The target is glucuronosyl-N-acetylgalactosaminyl-proteoglycan 4-beta-N-acetylgalactosaminyltransferase from Cytophagales.

Target sequence, possibly one domain of the protein: MIIPVPVVSVICLCYNHERFLAEALDSVLAQTYPNIEIIILDDASTDNSVAIIQEYCRRFPHLQFIQNSSNLGSCRAFNRAFKQSTGKYIIDFATDDVLLPNRITEQVQCFADLPEDYGVVYTNAILINEASQPIRPFYQILPNGKRYLEPVSGWIYEFLVRKYFISTPTMLIKRTVLEKLNGYNEELVYEDFDFWVRSSRYFQYYFLDKILTKRRLHPQQQSRQLYKKQDKQLASTVLVCQTALQLNRTTQENAALTFRVKYEFRKAVSTCNFKEALALAQLLQQLQSLNGVYKLAAILIQWQQKLF

Starting minibinder sequence: MNYLQARLLRKLLGDDFKAVPARDGDDLFYLTKEQVEYLIDYFGSDYVDYWKDGDYYYVQINKDDDEILELLF

Predicted starting complex, target first:
Amino acid sequence: MIIPVPVVSVICLCYNHERFLAEALDSVLAQTYPNIEIIILDDASTDNSVAIIQEYCRRFPHLQFIQNSSNLGSCRAFNRAFKQSTGKYIIDFATDDVLLPNRITEQVQCFADLPEDYGVVYTNAILINEASQPIRPFYQILPNGKRYLEPVSGWIYEFLVRKYFISTPTMLIKRTVLEKLNGYNEELVYEDFDFWVRSSRYFQYYFLDKILTKRRLHPQQQSRQLYKKQDKQLASTVLVCQTALQLNRTTQENAALTFRVKYEFRKAVSTCNFKEALALAQLLQQLQSLNGVYKLAAILIQWQQKLF
Amino acid sequence: MNYLQARLLRKLLGDDFKAVPARDGDDLFYLTKEQVEYLIDYFGSDYVDYWKDGDYYYVQINKDDDEILELLF
């Protein structure tokens, strides 16, 4: 008896990807897996992206297209497309990346061999430049024989709270995970840290040690200008750290969160995001870890905020 | 983005360098050959990984935040 091949929904999120979009869509169309639902969402692009998508829809009438009238951001855009999807498995696919031909086949087969409480299969990736040429694997071996980022399988919550180690584009997600969480948190400007924190309390993650995705890098000029965009991301990160505090159960999980919050506090101070720095200091206090240099810094910031 | 590494690199190299914003992993910098050679001399070759991309290099610096803070002060 042959079991039906489960539907996989590839949610293609596009915002000003005219240079890369055709390659991305071709990579989805070239998958060896036979049962794919393709939903393309344009988040109010201002370049030639929409025209490219419309030509693909003319050539391939089974493609679904959702066009936002204004830029909603990745969390809301994903959730809108997800609500129209029917697949047992979901891929959140940015249209500046490229899928390798066997990605979906390999990840679905991997799920077939896993216990039911596994919700996410993630993989290695190859980083590519703007010309689609390979740079390096995402997970690489350092000269000392160790990986700088160590992928983890199983109940990953503690490790993830401490340090990011998942390449977001590589995830194949069970629909039931997203249904349990009611999708991505739309209060946030990025999706992944919150998704990992919330989902890993209910579901296990599996690392499939294969390169199945090409992840594109876009260099930016002069590093000093990068700090101006961190304000909104940092505010979102504070909210996720507050969620993690509520989800923590053990002293080791609290230690992991303490490590993360100290890092984020130093980031907030260095970028003059003092509202976020004080919120992070309050988290350290709740973790009974606001001491030494961190306590002094928080006091000085508090005095500065009262005077100005 | 690892803003501590970026701050140290701004101190070491001035403002004339590019970076790849961190999304879900380690920060990378996008540097000239001369800048890479300077960083190898400064950090030691075991702490600087790089990959050629035309006239530039993608560069990873293998130092944690506490080590970077010591170098800033």

Every structure and outcome here comes from computational prediction, with nothing measured in an assay.

## Variant 1

Q: How do glutamate in place of Asp15 and leucine in place of Ala19 rate as modifications to the binder?

A: Harmful to predicted binding, and no reliable pose emerges. In the starting design, loop residue Asp15 forms a salt bridge with the target's Arg224, while Ala19 in strand 1 hydrogen-bonds to the target's Gln220, backbone to backbone. Either larger side chain might disturb this arrangement. The starting design remains the template, the best design so far.

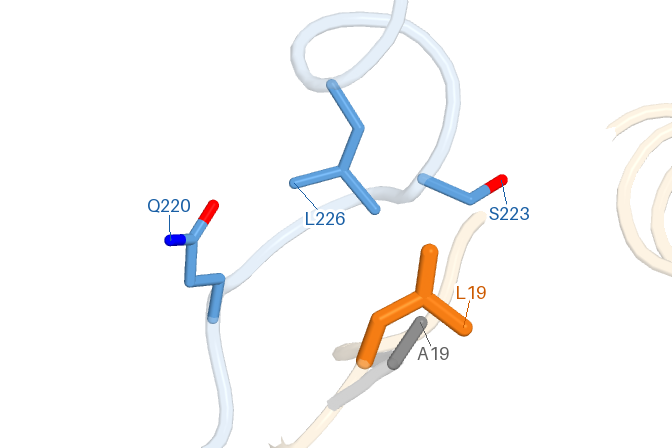
Leucine in place of Ala19, overlaid on the earlier pose near target Gln220, Ser223 and Leu226, with the old side chain gray, the new one orange and target residues blue. Throughout, dashed lines are the polar contacts of just the one model drawn; a bond that most other predictions lack is treated as absent in the text.

## Variant 2

Q: Is glycine in place of Arg23 neutral for binding?

A: No, it is predicted to be beneficial. Arg23, in strand 1, puts a positive charge beside the target's Arg215, and glycine probably helps by removing that repulsion. Gly23 only grazes the target's Phe138, Ile166 and Arg215. The binder repositions, losing its Asp15 salt bridge but gaining a hydrogen bond from Lys18 to the target's Gln220. Gly23 joins the template.

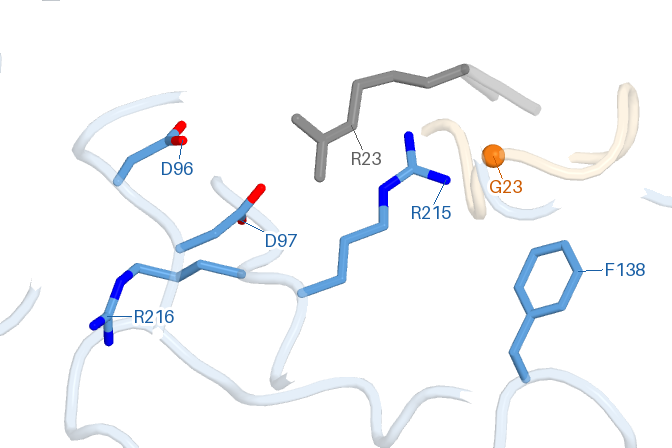
Glycine in place of Arg23, with target Phe138, Arg215 and Arg216.

## Variant 3

Q: With lysine in place of Arg10 and glutamine in place of Val20, would the complex be more or less stable?

A: Much less stable in the prediction, with no dependable pose. The template's Arg10, in helix 1, rests against and hydrogen-bonds to the target's Tyr227, and Val20 in strand 1 meets the target's Pro219. Lysine may not reproduce that bond, and polar glutamine may suit the proline ring poorly. Neither is kept.

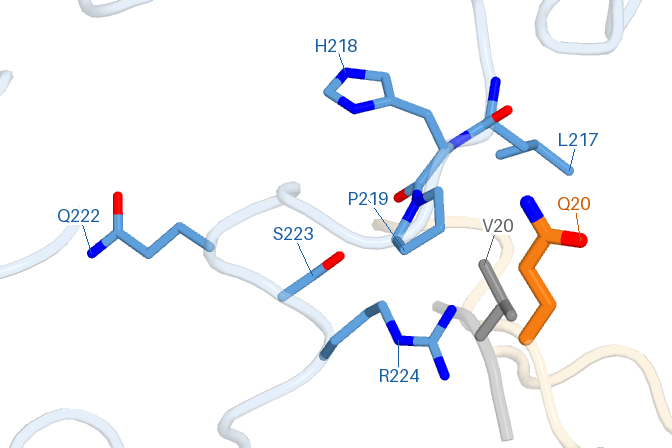
Glutamine in place of Val20, with target Leu217, His218 and Pro219.

## Variant 4

Q: How do phenylalanine in place of Leu4 and asparagine in place of Gly25 rate?

A: Very harmful to predicted binding, leaving the pose uncertain. Leu4 in helix 1 has no consistent target contact, and loop residue Gly25 only brushes the target's Tyr164 and Tyr263, so the contacts do not explain the loss. The template stands.

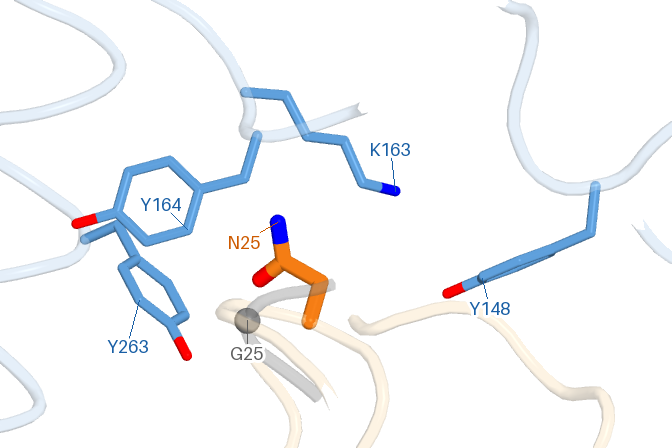
Asparagine in place of Gly25, overlaid on the earlier pose near target Tyr164 and Tyr263.

## Variant 5

Q: Is glutamate in place of Tyr3 a neutral mutation?

A: No, it is predicted to be highly detrimental, and the binder finds no convincing placement. Tyr3 in helix 1 lies against the target's Lys267. Glutamate might seem a natural partner for lysine, but this lone mutation suggests that the broad aromatic surface matters more than an opposite charge. Tyr3 stays.

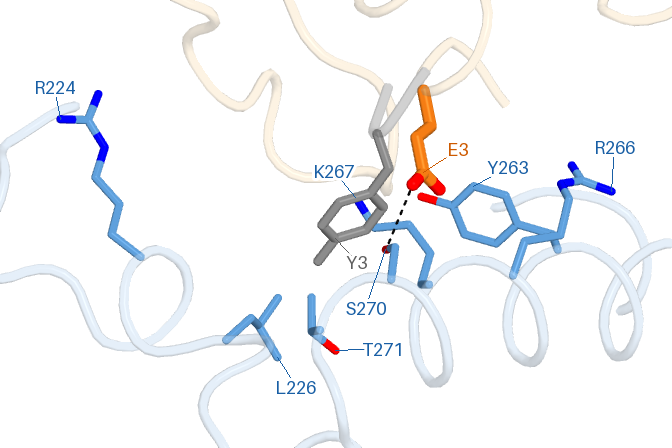
Glutamate in place of Tyr3, with target Tyr263, Arg266 and Lys267.

## Variant 6

Q: Would threonine in place of Lys18 and glycine in place of Ala22 make the complex more or less stable?

A: Less stable, as modelled. In strand 1, Thr18 retains contact with the target's Ser223 but lacks lysine's hydrogen bond to Gln220. Position 22 touches the target only lightly either way, though glycine may loosen the strand. The binder's Ala19 and Asp65 also lose polar links to the target's Arg224 and Arg266, respectively. Both mutations are dropped.

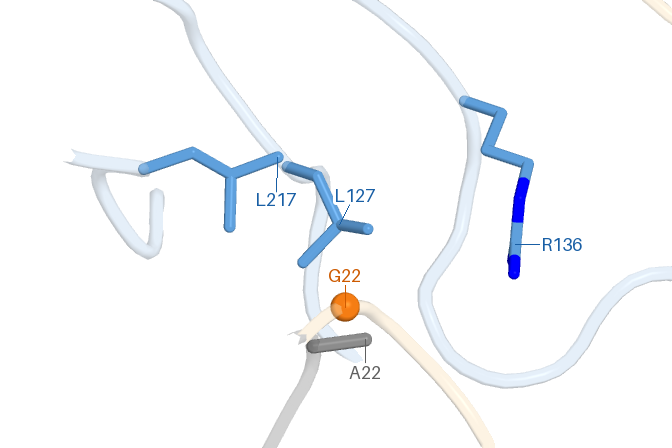
Glycine in place of Ala22, with target Leu127, Arg136 and Leu217.

## Variant 7

Q: How do leucine in place of Asp24 and glutamine in place of Asp49 rate?

A: Beneficial to predicted binding. In the loop, Asp24 lies against the target's Phe138 and Leu149, whereas Leu24 reaches Tyr164 and Trp196, whose rings plausibly favor a nonpolar partner. In strand 3, Asp49 skims the target's Gln140 and Leu142, whereas Gln49 settles against Pro143. The binder's Tyr58 also gains a hydrogen bond to the backbone of target Leu217. The two mutations share the credit and enter the template.

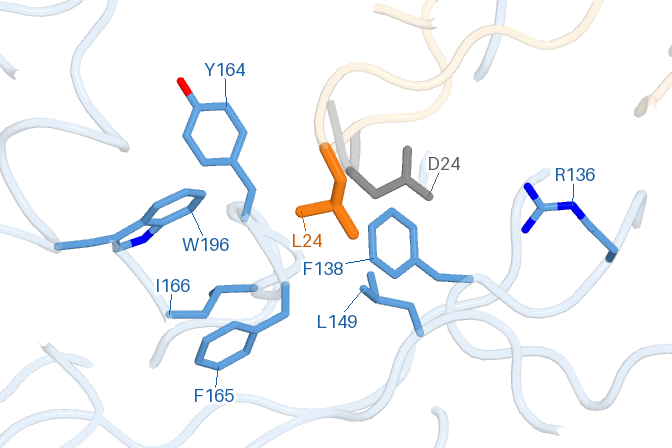
Leucine in place of Asp24, with target Phe138, Leu149, Tyr164 and Trp196.

## Variant 8

Q: Are aspartate in place of Leu24 and glutamate in place of Gln60 neutral together?

A: No, they are predicted to be detrimental. Asp24 leaves the target's Tyr164 and Trp196 for Phe138 and Leu149, and hydrogen-bonds to Tyr148. In strand 4, Glu60 turns glutamine's hydrogen bond with the target's Arg136 into a salt bridge and keeps the bond to Gln140. These polar gains may not repay the loss of leucine's packing. The template is unchanged.

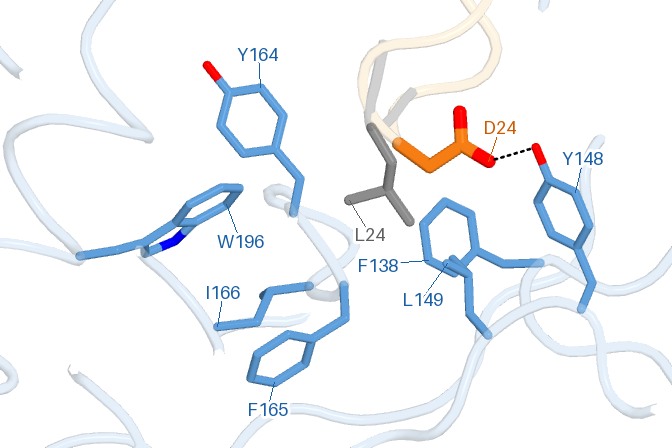
Aspartate in place of Leu24, with target Phe138, Tyr148, Tyr164 and Trp196.

## Variant 9

Q: With arginine in place of Gly23 and aspartate in place of Leu24, would the complex be more or less stable?

A: Less stable, by prediction. Arg23 makes only glancing contact with the target's Asp192 and Arg215, adding little over glycine. Asp24 still meets the target's Tyr164 but loses Trp196 and sits near the like-charged Asp192, a likely source of repulsion. Gly23 and Leu24 stay.

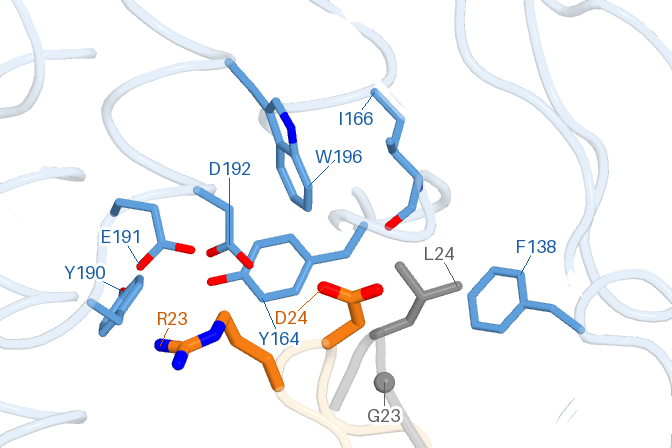
Arginine in place of Gly23 and aspartate in place of Leu24, with target Tyr164, Asp192 and Trp196.

## Variant 10

Q: How do arginine in place of Gly23 and valine in place of Leu28 rate?

A: Very harmful to predicted binding. Arg23 presses against the target's Arg215, bringing like charges together where glycine hardly makes contact. In strand 2, Val28 loses leucine's faint contacts with the target's Leu127 and Ile135. The binder moves, and its Tyr3 parts from the target's Tyr263, Arg266 and Ser270. Repulsion is a plausible cause, though valine may contribute. Neither is retained.

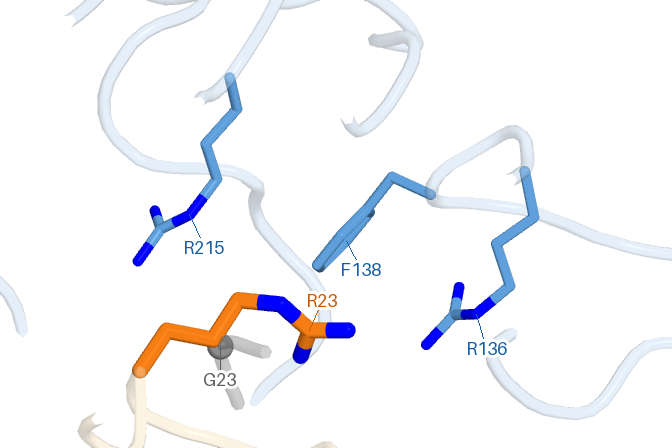
Arginine in place of Gly23, with target Arg136, Phe138 and Arg215.

## Variant 11

Q: Are phenylalanine in place of Ala6 and valine in place of Ala19 neutral together?

A: No, they are predicted to be beneficial. In helix 1, Ala6 scarcely reaches the target's Leu226, while Phe6 lies against Tyr227, a plausible aromatic pairing. Val19 makes only light contacts and lacks Ala19's backbone hydrogen bond to the target's Arg224. Elsewhere, the binder's Tyr3, Ala22 and Leu24 gain contacts with the target's Tyr227, Leu127 and Tyr190, respectively, while Arg10 loses its packing with Tyr227. Both mutations join the template, their separate effects unknown.

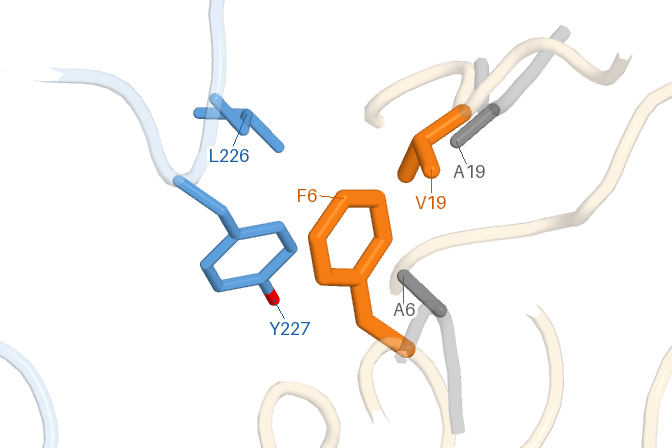
Phenylalanine in place of Ala6 and valine in place of Ala19, with target Leu226 and Tyr227.

## Variant 12

Q: Would glutamate in place of Tyr3 and methionine in place of Arg7 make the complex more or less stable?

A: Far less stable, as computed. Tyr3 now nestles among the target's Tyr227, Tyr263, Arg266 and Lys267, hydrogen-bonding to Arg266. Of these, Glu3 retains only Lys267, turning instead to Gln230 and Thr271. Met7, also in helix 1, keeps arginine's contact with the target's Ser270 and adds Thr271. The binder shifts, and its Leu24 loses the target's Tyr190 and Asp192. Variant 5 suggests that glutamate is the main problem. The template stands.

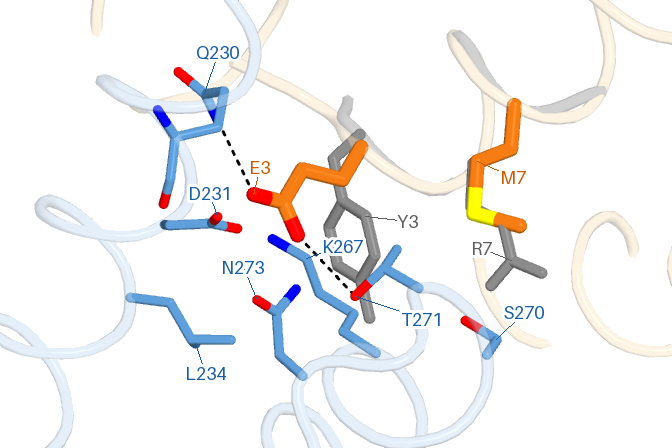
Glutamate in place of Tyr3 and methionine in place of Arg7, with the old binder overlaid on the new pose near target Gln230, Lys267, Ser270 and Thr271.

## Variant 13

Q: How do isoleucine in place of Gln49 and threonine in place of Tyr58 rate?

A: Very harmful to predicted binding, with no trustworthy pose. The template's Gln49 meets the target's Pro143, and Tyr58 in strand 4 spans the target's Ile135, Leu217 and Pro219. Threonine is probably too small to cover that nonpolar patch, although isoleucine may share the blame. Both are discarded.

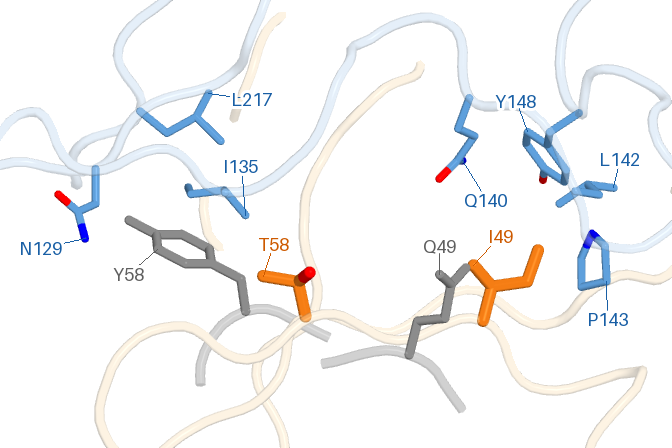
Isoleucine in place of Gln49 and threonine in place of Tyr58, with target Ile135, Pro143 and Leu217.

## Variant 14

Q: Are aspartate in place of Leu24 and phenylalanine in place of Trp51 neutral together?

A: No, they are predicted to be strongly detrimental. Leu24 sits among the target's Tyr164, Tyr190, Asp192, Phe193 and Trp196, whereas Asp24 merely brushes Leu149, Lys163 and Tyr164. In strand 3, Phe51 still contacts the target's Ile135 and Arg136, but lacks the ring NH for tryptophan's hydrogen bond to the Ile135 backbone. Both losses could matter, and neither mutation is kept.

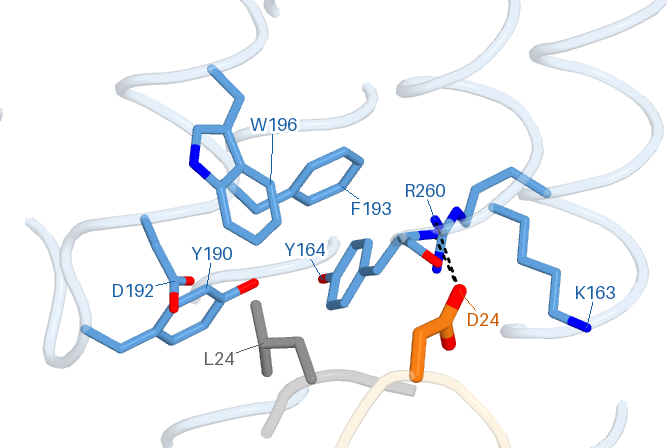
Aspartate in place of Leu24, with target Tyr164, Tyr190, Asp192, Phe193 and Trp196.

## Variant 15

Q: With glutamate in place of Tyr3 and valine in place of Asp26, would the complex be more or less stable?

A: Much less stable in the model, which cannot place the binder with confidence. Besides removing the Tyr3 ring, this variant removes a well-matched charge. Asp26 in strand 2 forms a salt bridge with the target's Arg136, hydrogen-bonds to Tyr148 and contacts Phe138. Valine can make neither polar link, but its own cost is unclear because Glu3 alone is so damaging in variant 5. The template is unchanged.

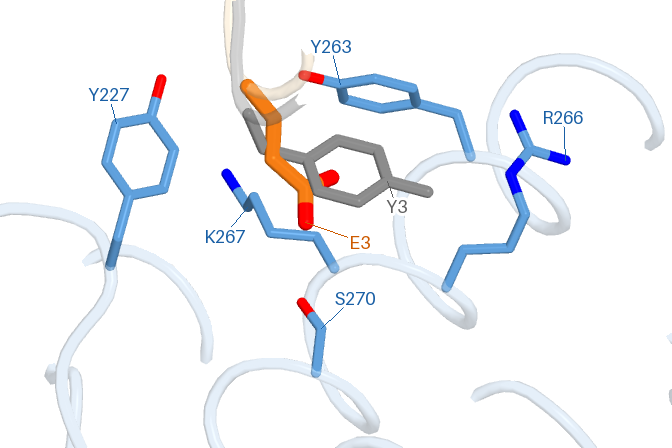
Glutamate in place of Tyr3, overlaid on the earlier pose near target Tyr227, Tyr263, Arg266 and Lys267.

## The best design overall

Variant 11 carries Phe6, Val19, Gly23, Leu24 and Gln49. It has a confidently modelled interface and is predicted to bind far better than the starting design.

Its sequence: MNYLQFRLLRKLLGDDFKVVPAGLGDDLFYLTKEQVEYLIDYFGSDYVQYWKDGDYYYVQINKDDDEILELLF

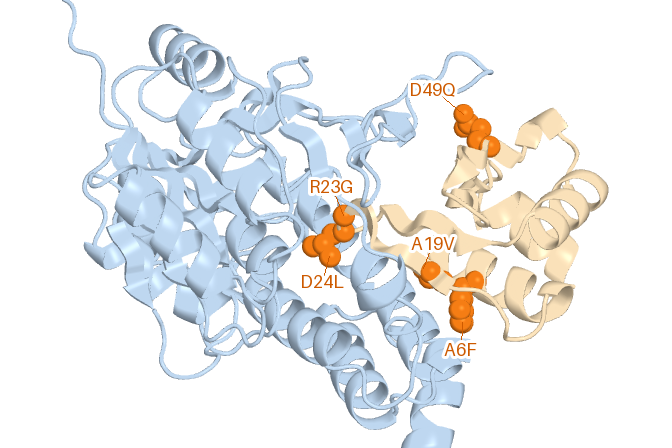
The whole final complex, with the target pale blue, the binder pale orange and side chains that differ from the start as orange spheres.

## What the predictions favor

Single mutations give the clearest lessons. The predictions favor tyrosine over glutamate at binder position 3, beside the target's Tyr227, Tyr263, Arg266 and Lys267. At position 23, they favor glycine over arginine, probably because the target's Arg215 is close.

Paired mutations give softer evidence. They favor nonpolar leucine at position 24, among the target's Tyr164, Tyr190, Phe193 and Trp196. They also support binder Phe6 against target Tyr227, Val20 and Tyr58 over target Leu217 and Pro219, and Gln49 against target Pro143. Around the target's Ile135 and Arg136, the favored design keeps the polar links of Asp26, Trp51 and Gln60.

The predictions argue against crowding like charges, shrinking aromatic side chains that cover the target, and trading snug packing for a charge at position 3 or 24.